Changing a minibinder against a Deinococcus YbaB/EbfC protein

The target is a DNA-binding protein of the YbaB/EbfC family from Deinococcus, or possibly one domain of it.

Target sequence: MDLQEAQSAFESAFNAQQHGREGLNVAAQVSGGTFQVSVRFQDVDTERGFDVVAEPLASEHRSGEQLGQEVAEVVKRELMYGQLPARDEQGDFRRIVV

Starting binder, 85 residues: SNERKVKVEFPIPREGIDLARLLERLREELRGFDVDLYIVPAGKSPDGSYLYIEVIIWFEEDEEEEVVEEVTRIVREFIDENANQ

This is the structural model for those sequences.
């Protein structure tokens, strides 16, 4: 599993000219063997968003490119069809694990 | 800071997964950890591409990352096994 390939694949699939909205910040990073994308939107007084996290799994069937595309699809669908929740009562954003 | 709750959602195949069997598997494999586990349905995509489940983990202290890693592995393995049945 090449997590830097996953990051590049995500950025290619997501960055597209389609997602540059004011107040929206989408950040992909690789740290500690984990690929994570944070989505944040600052709505006046409320920060909204979610995280999508992918780790190397016991199953090694996904390429970095495949993983990055899958994460991008989840992020796109949540931005297009979902709601951007605020933090929960524990102060955590919604966390989706792929 | 005794009872911590972590909630993680997993996209799963639209055809569905036997959640009772998945929960049983999780509890079995995680018996070495001091955790309580629950699974709830967490909604669906309007276009039907994914369903979501939410795994709720209550645990006493450290090892959040290790437990989440194991939950992720087990859930992914369970899905793969059922896709190949």

The site on the target comprises a short strand (R95, I96, V97), a helix bearing R77, E78 and Y81, and loops around L57 and D88. Structures and shifts in binding alike are computed, with nothing measured in a lab. Each design is made from, and compared with, the working design, meaning the best so far.

Q: Binder V8 rests against target R95 and V97, and binder P46 against target Y81. Do V8S and P46V together compromise binding?

A: Yes, predicted binding is compromised, and no reliable pose emerges. Serine may give up a nonpolar contact and valine may loosen a proline-stiffened loop, but their effects cannot be separated.

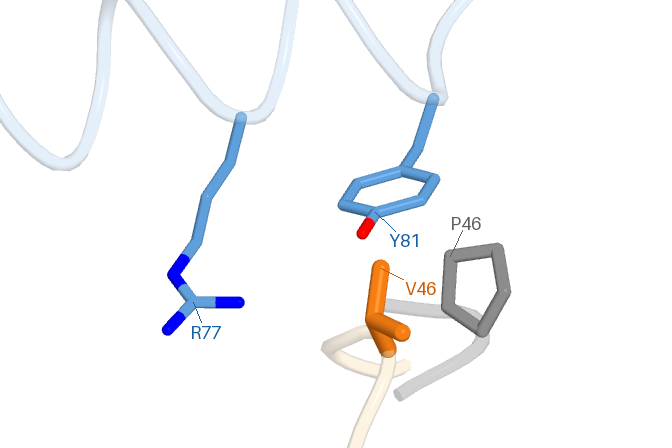
P46V laid onto the earlier pose, with the old side chain gray, the new one orange and target R77 and Y81 blue. Only one of the repeated predictions is pictured each time, with dashes for its possible hydrogen bonds; the text goes by what most predictions agree on, which may be fewer bonds.

Q: Binder P11, on the first strand, only grazes target I96, V97 and V98. Is P11Y a help, a hindrance or neither?

A: A hindrance, in the prediction. The binder's placement becomes uncertain, perhaps because tyrosine is too bulky here or because proline helps shape the strand.

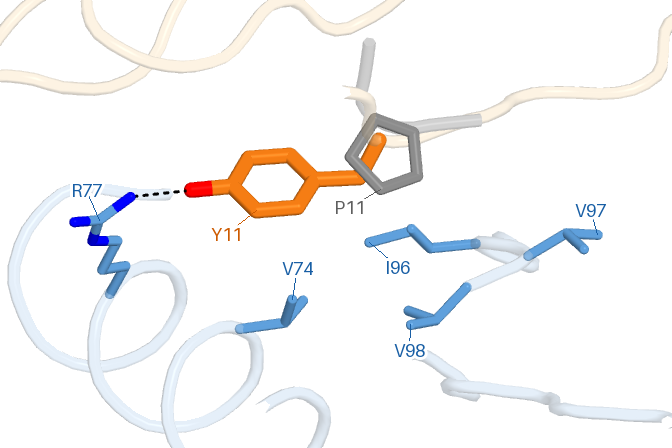
P11Y near target V74, R77, I96, V97 and V98.

Q: Binder K5 has a backbone hydrogen bond to target Q90, while binder Y52 hydrogen-bonds to target E78 and lies against I96. Does pairing K5Y with Y52E raise binding?

A: It doesn't; it lowers predicted binding, leaving no trustworthy pose. A glutamate at 52 could repel target E78, though K5Y may share the blame.

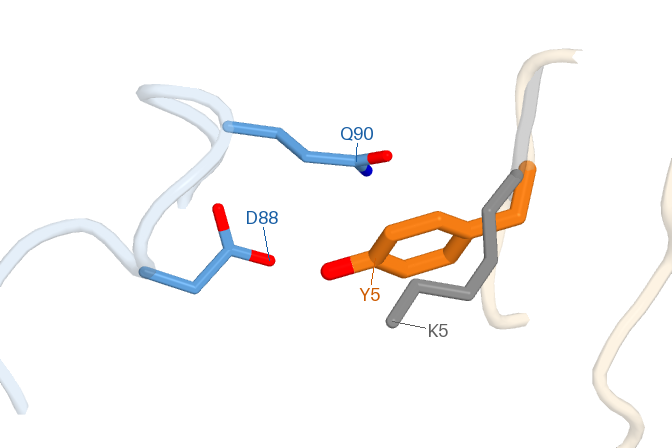
K5Y laid onto the earlier pose, near target D88 and Q90.

Q: On the binder's second helix, R73 has no lasting target contact and D80 just brushes target S59 and H61. With R73K and D80E, would binding get stronger?

A: Yes, it is predicted to, and both changes enter the working design. K73 meets target L57, while E80 has no steady partner. Salt bridges also appear from binder E64 to target R95 and from binder R76 to target E60. The helix may seat better, but neither change can be credited alone.

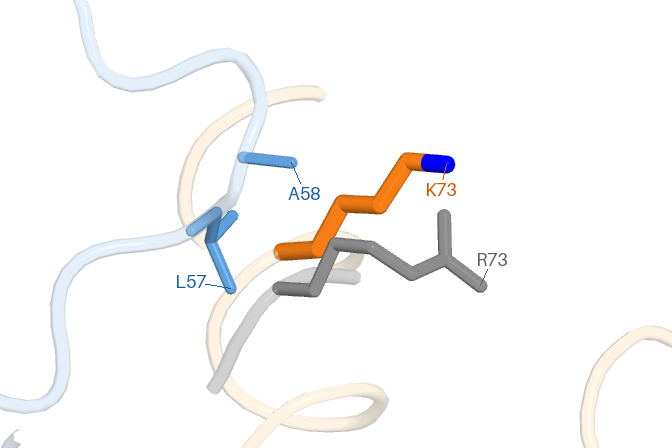
R73K beside target L57 and A58.

Q: Binder E9 forms a salt bridge with target R94, leans on R94 and I96, and pairs its backbone with R95 and V97. Does E9W compromise binding?

A: No, modelled binding is intact, though no better, so the change is not kept. Tryptophan retains the packing and backbone bonds, suggesting that the salt bridge is dispensable. Elsewhere, binder R76 trades target E60 for A58.

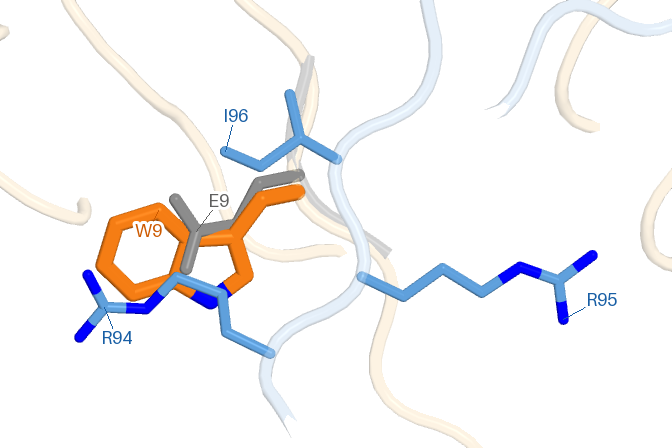
E9W beside target R94, R95 and I96.

Q: Binder K7 makes salt bridges with target D88 and E89. What is the verdict on K7H: help, hindrance or neither?

A: A major hindrance to predicted binding. No dependable pose remains. Histidine is shorter and mostly uncharged, so it probably cannot hold this acidic loop as lysine does.

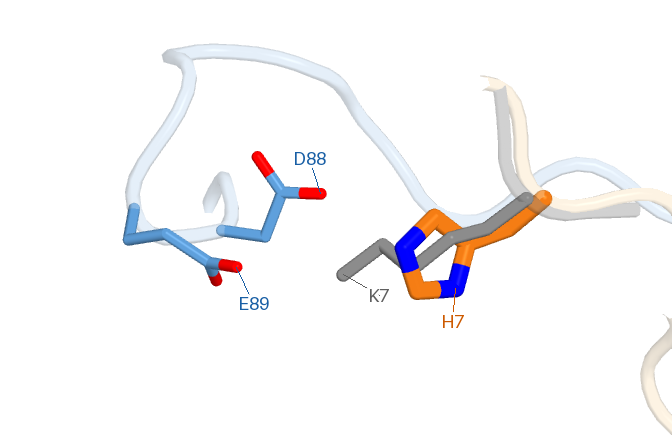
K7H laid onto the earlier pose, near target D88 and E89.

Q: Binder E9 lies along the target strand, and binder R76 bridges to target E60 near R62. Do E9D and R76N raise binding?

A: They don't; computed binding falls. The binder takes a different pose, in which neither new residue keeps hold of the target. Both side chains are shorter, so lost reach is a plausible cause.

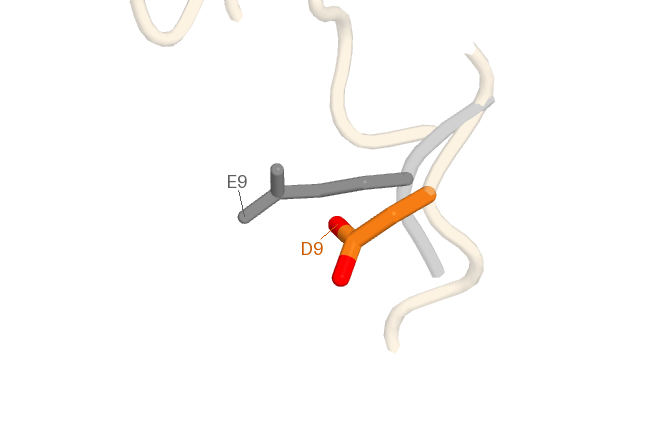
E9D with the old binder laid onto the new pose, and no target residue close enough to draw.

Q: Binder V8 touches target R95 and V97, and its neighbour E9 touches target R94 and I96. If the binder carried V8L and E9W, would binding get stronger?

A: Yes, much stronger in the prediction, and both join the working design. L8 and W9 keep those partners, while binder P46 gains target R77 and binder R76 leaves target E60 for A58 and V98. Since E9W alone is neutral, the larger leucine seems decisive, perhaps filling space better by itself or together with tryptophan.

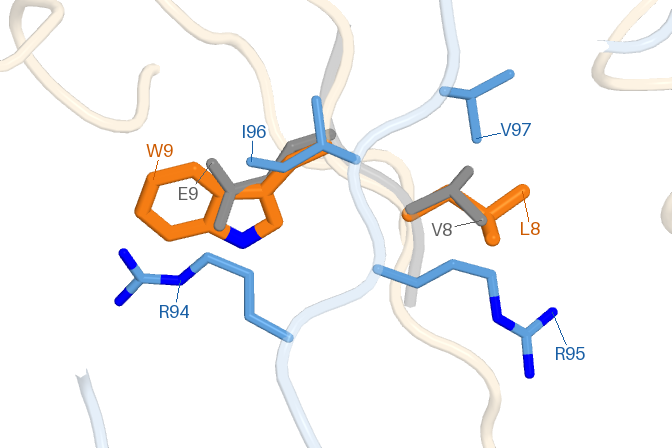
V8L and E9W along target R94, R95, I96 and V97.

Q: Binder K5 now bridges to target E89 and touches Q90, and binder Y52 contacts target E78 and I96. Do K5E and Y52S compromise binding?

A: Yes, predicted binding suffers badly, and the binder cannot be placed with confidence. Glutamate would face an acidic loop and serine lacks the ring's reach, so either could be responsible.

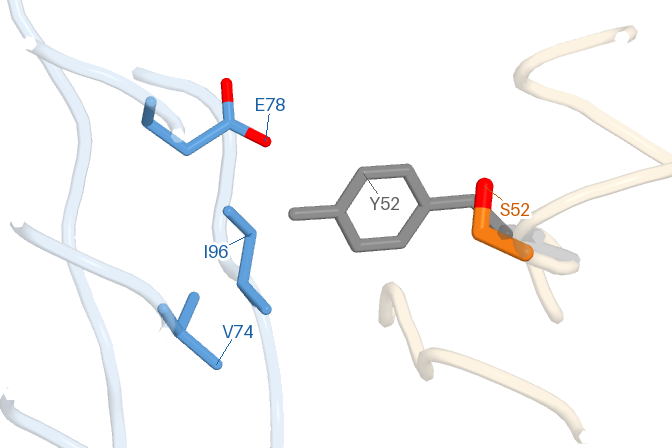
Y52S laid onto the earlier pose, near target V74, E78 and I96.

Q: Binder Y52 hydrogen-bonds to target E78, and binder R76 rests on target A58 and V98. Are Y52F and R76Q a help, a hindrance or neither?

A: A severe hindrance, as computed, with no settled pose. Keeping a ring at 52 is not enough in this pair; the missing hydroxyl, the missing charge at 76 or both may matter.

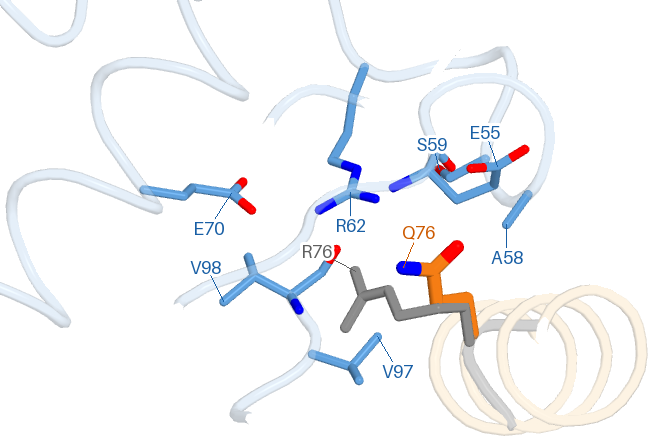
R76Q laid onto the earlier pose, near target A58, R62, V97 and V98.

Q: Binder K5 engages target E89 and Q90, while L37, on the binder's second strand, has no steady target partner. Do K5P and L37V raise binding?

A: They don't; they sharply lower expected binding. P5 still touches target Q90 but loses the salt bridge and backbone hydrogen bond, and binder K7 loses target D88. V37 stays out of contact. Proline may distort the strand, although an effect of L37V on the fold remains possible.

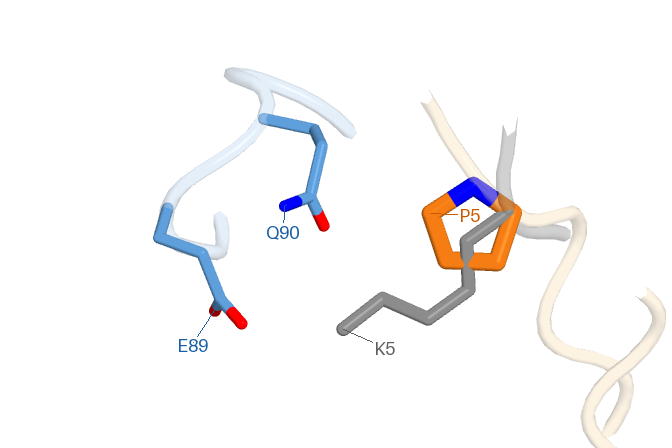
K5P beside target E89 and Q90.

Q: Binder T72, on the second helix, sits against target E55, A58 and V97. With T72V, would binding get stronger?

A: Yes, modelled binding strengthens, and the working design takes the change. V72 touches only target V97, while binder R76 shifts from target A58 to L57 and regains E60. Swapping a hydroxyl for a methyl probably suits the nonpolar neighbour.

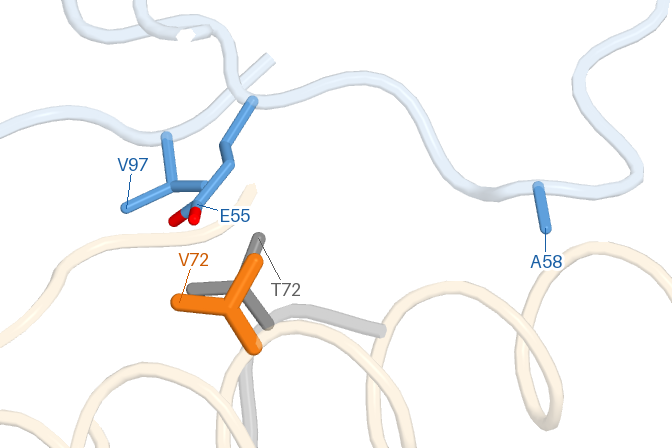
T72V near target E55, A58 and V97.

Q: Binder R4 skims target Q90, and binder K73 lies on target L57. Do R4V and K73Y compromise binding?

A: Yes, greatly, according to the prediction. V4 has no lasting contact, Y73 hardly reaches target L57, and binder R76 loses target L57 and E60. The ring may unseat the helix, but R4V is not tested separately.

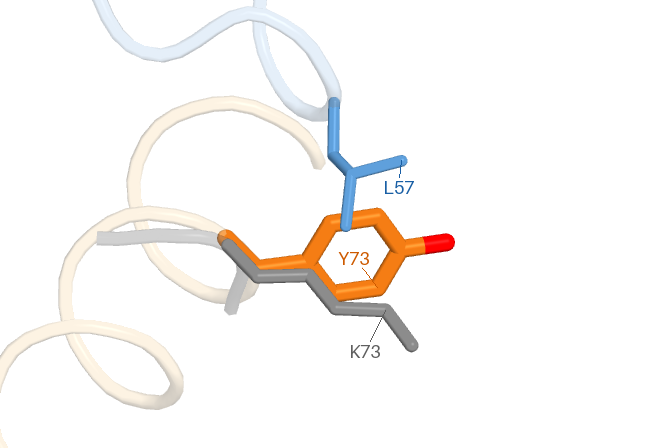
K73Y beside target L57.

Q: Binder R76 touches target L57 and V98 and bridges to E60, close to the like-charged R62. Is R76K a help, a hindrance or neither?

A: Neither, really, for predicted binding, so arginine stays. Lysine loses the packing and the bridge but hydrogen-bonds to the backbone of target V98. A long, positive side chain may matter more than any one contact.

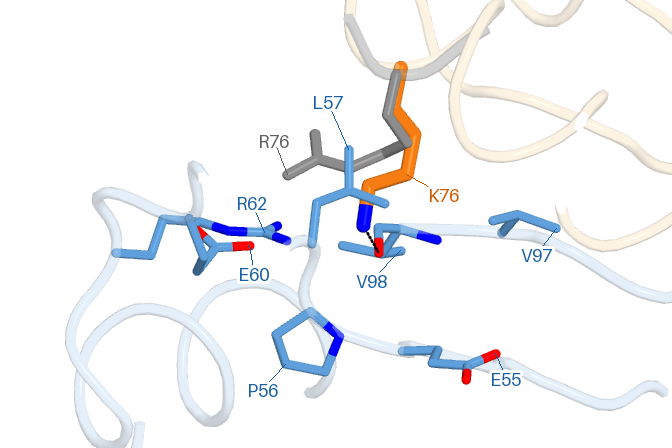
R76K among target L57, E60, R62 and V98.

Q: Binder L8 nestles against target R95 and V97, and binder K73 against target L57. Do L8D and K73Y raise binding?

A: They don't; computed binding drops steeply and the pose becomes unreliable. Burying aspartate against valine is probably costly, though K73Y also appears in an earlier poor design.

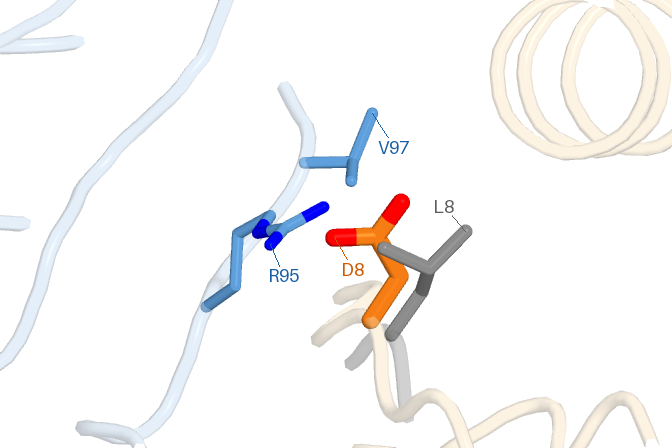
L8D laid onto the earlier pose, near target R95 and V97.

Q: Binder W9 covers target R94 and I96, while binder E69 sits near another acid, target E55. If the binder carried W9T and E69Y, would binding get stronger?

A: No, it is predicted to weaken greatly instead. T9 keeps the backbone bonds and target I96 but no longer covers R94, and Y69 meets target E55 and L57. Losing the broad ring may outweigh those new contacts, or the tyrosine may itself fit poorly.

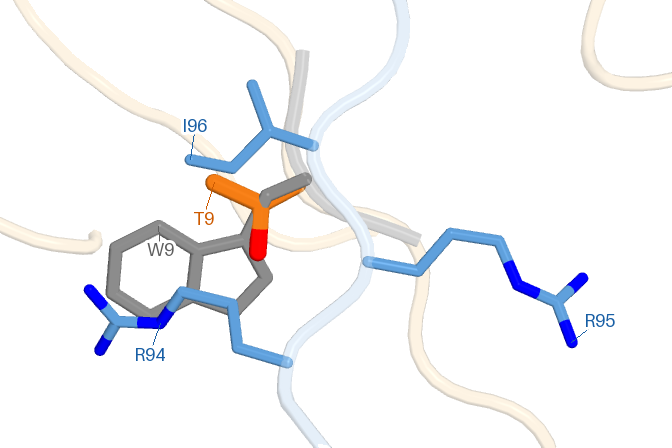
W9T beside target R94, R95 and I96.

Q: Binder K7 pairs with target D88 and E89, and binder R76 with target E60. Do K7R and R76E compromise binding?

A: Yes, modelled binding is heavily compromised, and no convincing pose is found. Glutamate could repel target E60, while arginine at 7 keeps the charge but may have an unsuitable shape.

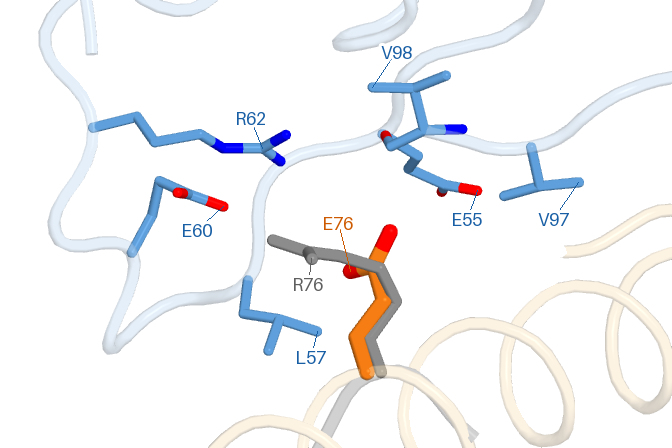
R76E laid onto the earlier pose, near target L57, E60, R62 and V98.

Q: Binder Y50, in a loop, leans on target R77, and binder E69 remains near target E55. What is the verdict on Y50F with E69K?

A: A hindrance, by prediction. F50 still leans on target R77, and K69 turns a like-charge pairing into a salt bridge with target E55. The contacts do not explain the decline.

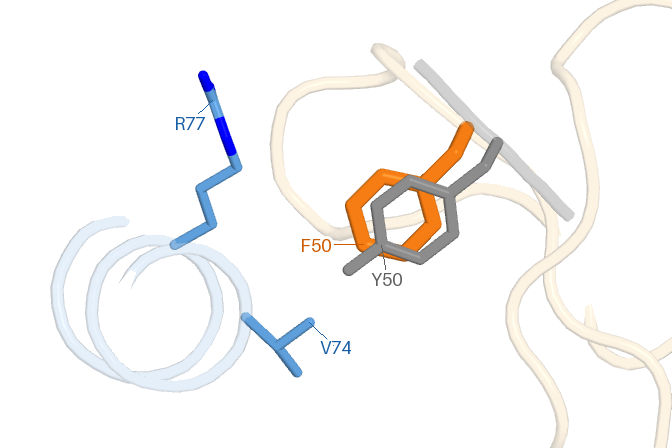
Y50F near target V74 and R77.

The best design overall carries V8L, E9W, T72V, R73K and D80E. It is predicted to bind far better than the start, with a confidently modelled interface.

Final sequence: SNERKVKLWFPIPREGIDLARLLERLREELRGFDVDLYIVPAGKSPDGSYLYIEVIIWFEEDEEEEVVEEVVKIVREFIEENANQ

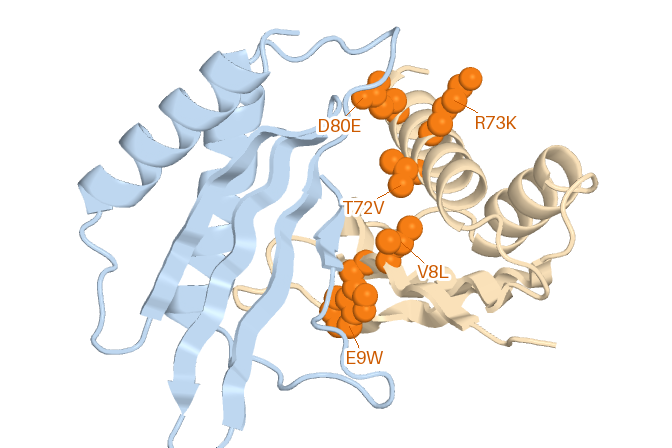
The final complex, with the target pale blue, the binder pale orange and side chains that differ from the start as orange spheres.

The predictions favor a binder whose first strand pairs backbone to backbone with target R95 and V97, with leucine at 8 and tryptophan at 9 covering the side chains there. They favor lysines at binder 5 and 7 facing the target's acidic D88 and E89, with the clearest evidence at 7. Against the target helix, the best design keeps binder P46, D47 and Y50 around target R77, and binder Y52 hydrogen-bonded to target E78. On the binder's second helix, the preference is for nonpolar valine at 72, lysine at 73 (gained together with E80), and arginine or lysine at 76.

In the binder, the predictions argue against histidine at 7 and tyrosine at 11. Less certainly, because these changes come in pairs, they disfavor polar residues at 8, short ones at 9, tyrosine at 73, replacing K5 or Y52, and losing the positive charge at 76. An added salt bridge is no guarantee of better predicted binding.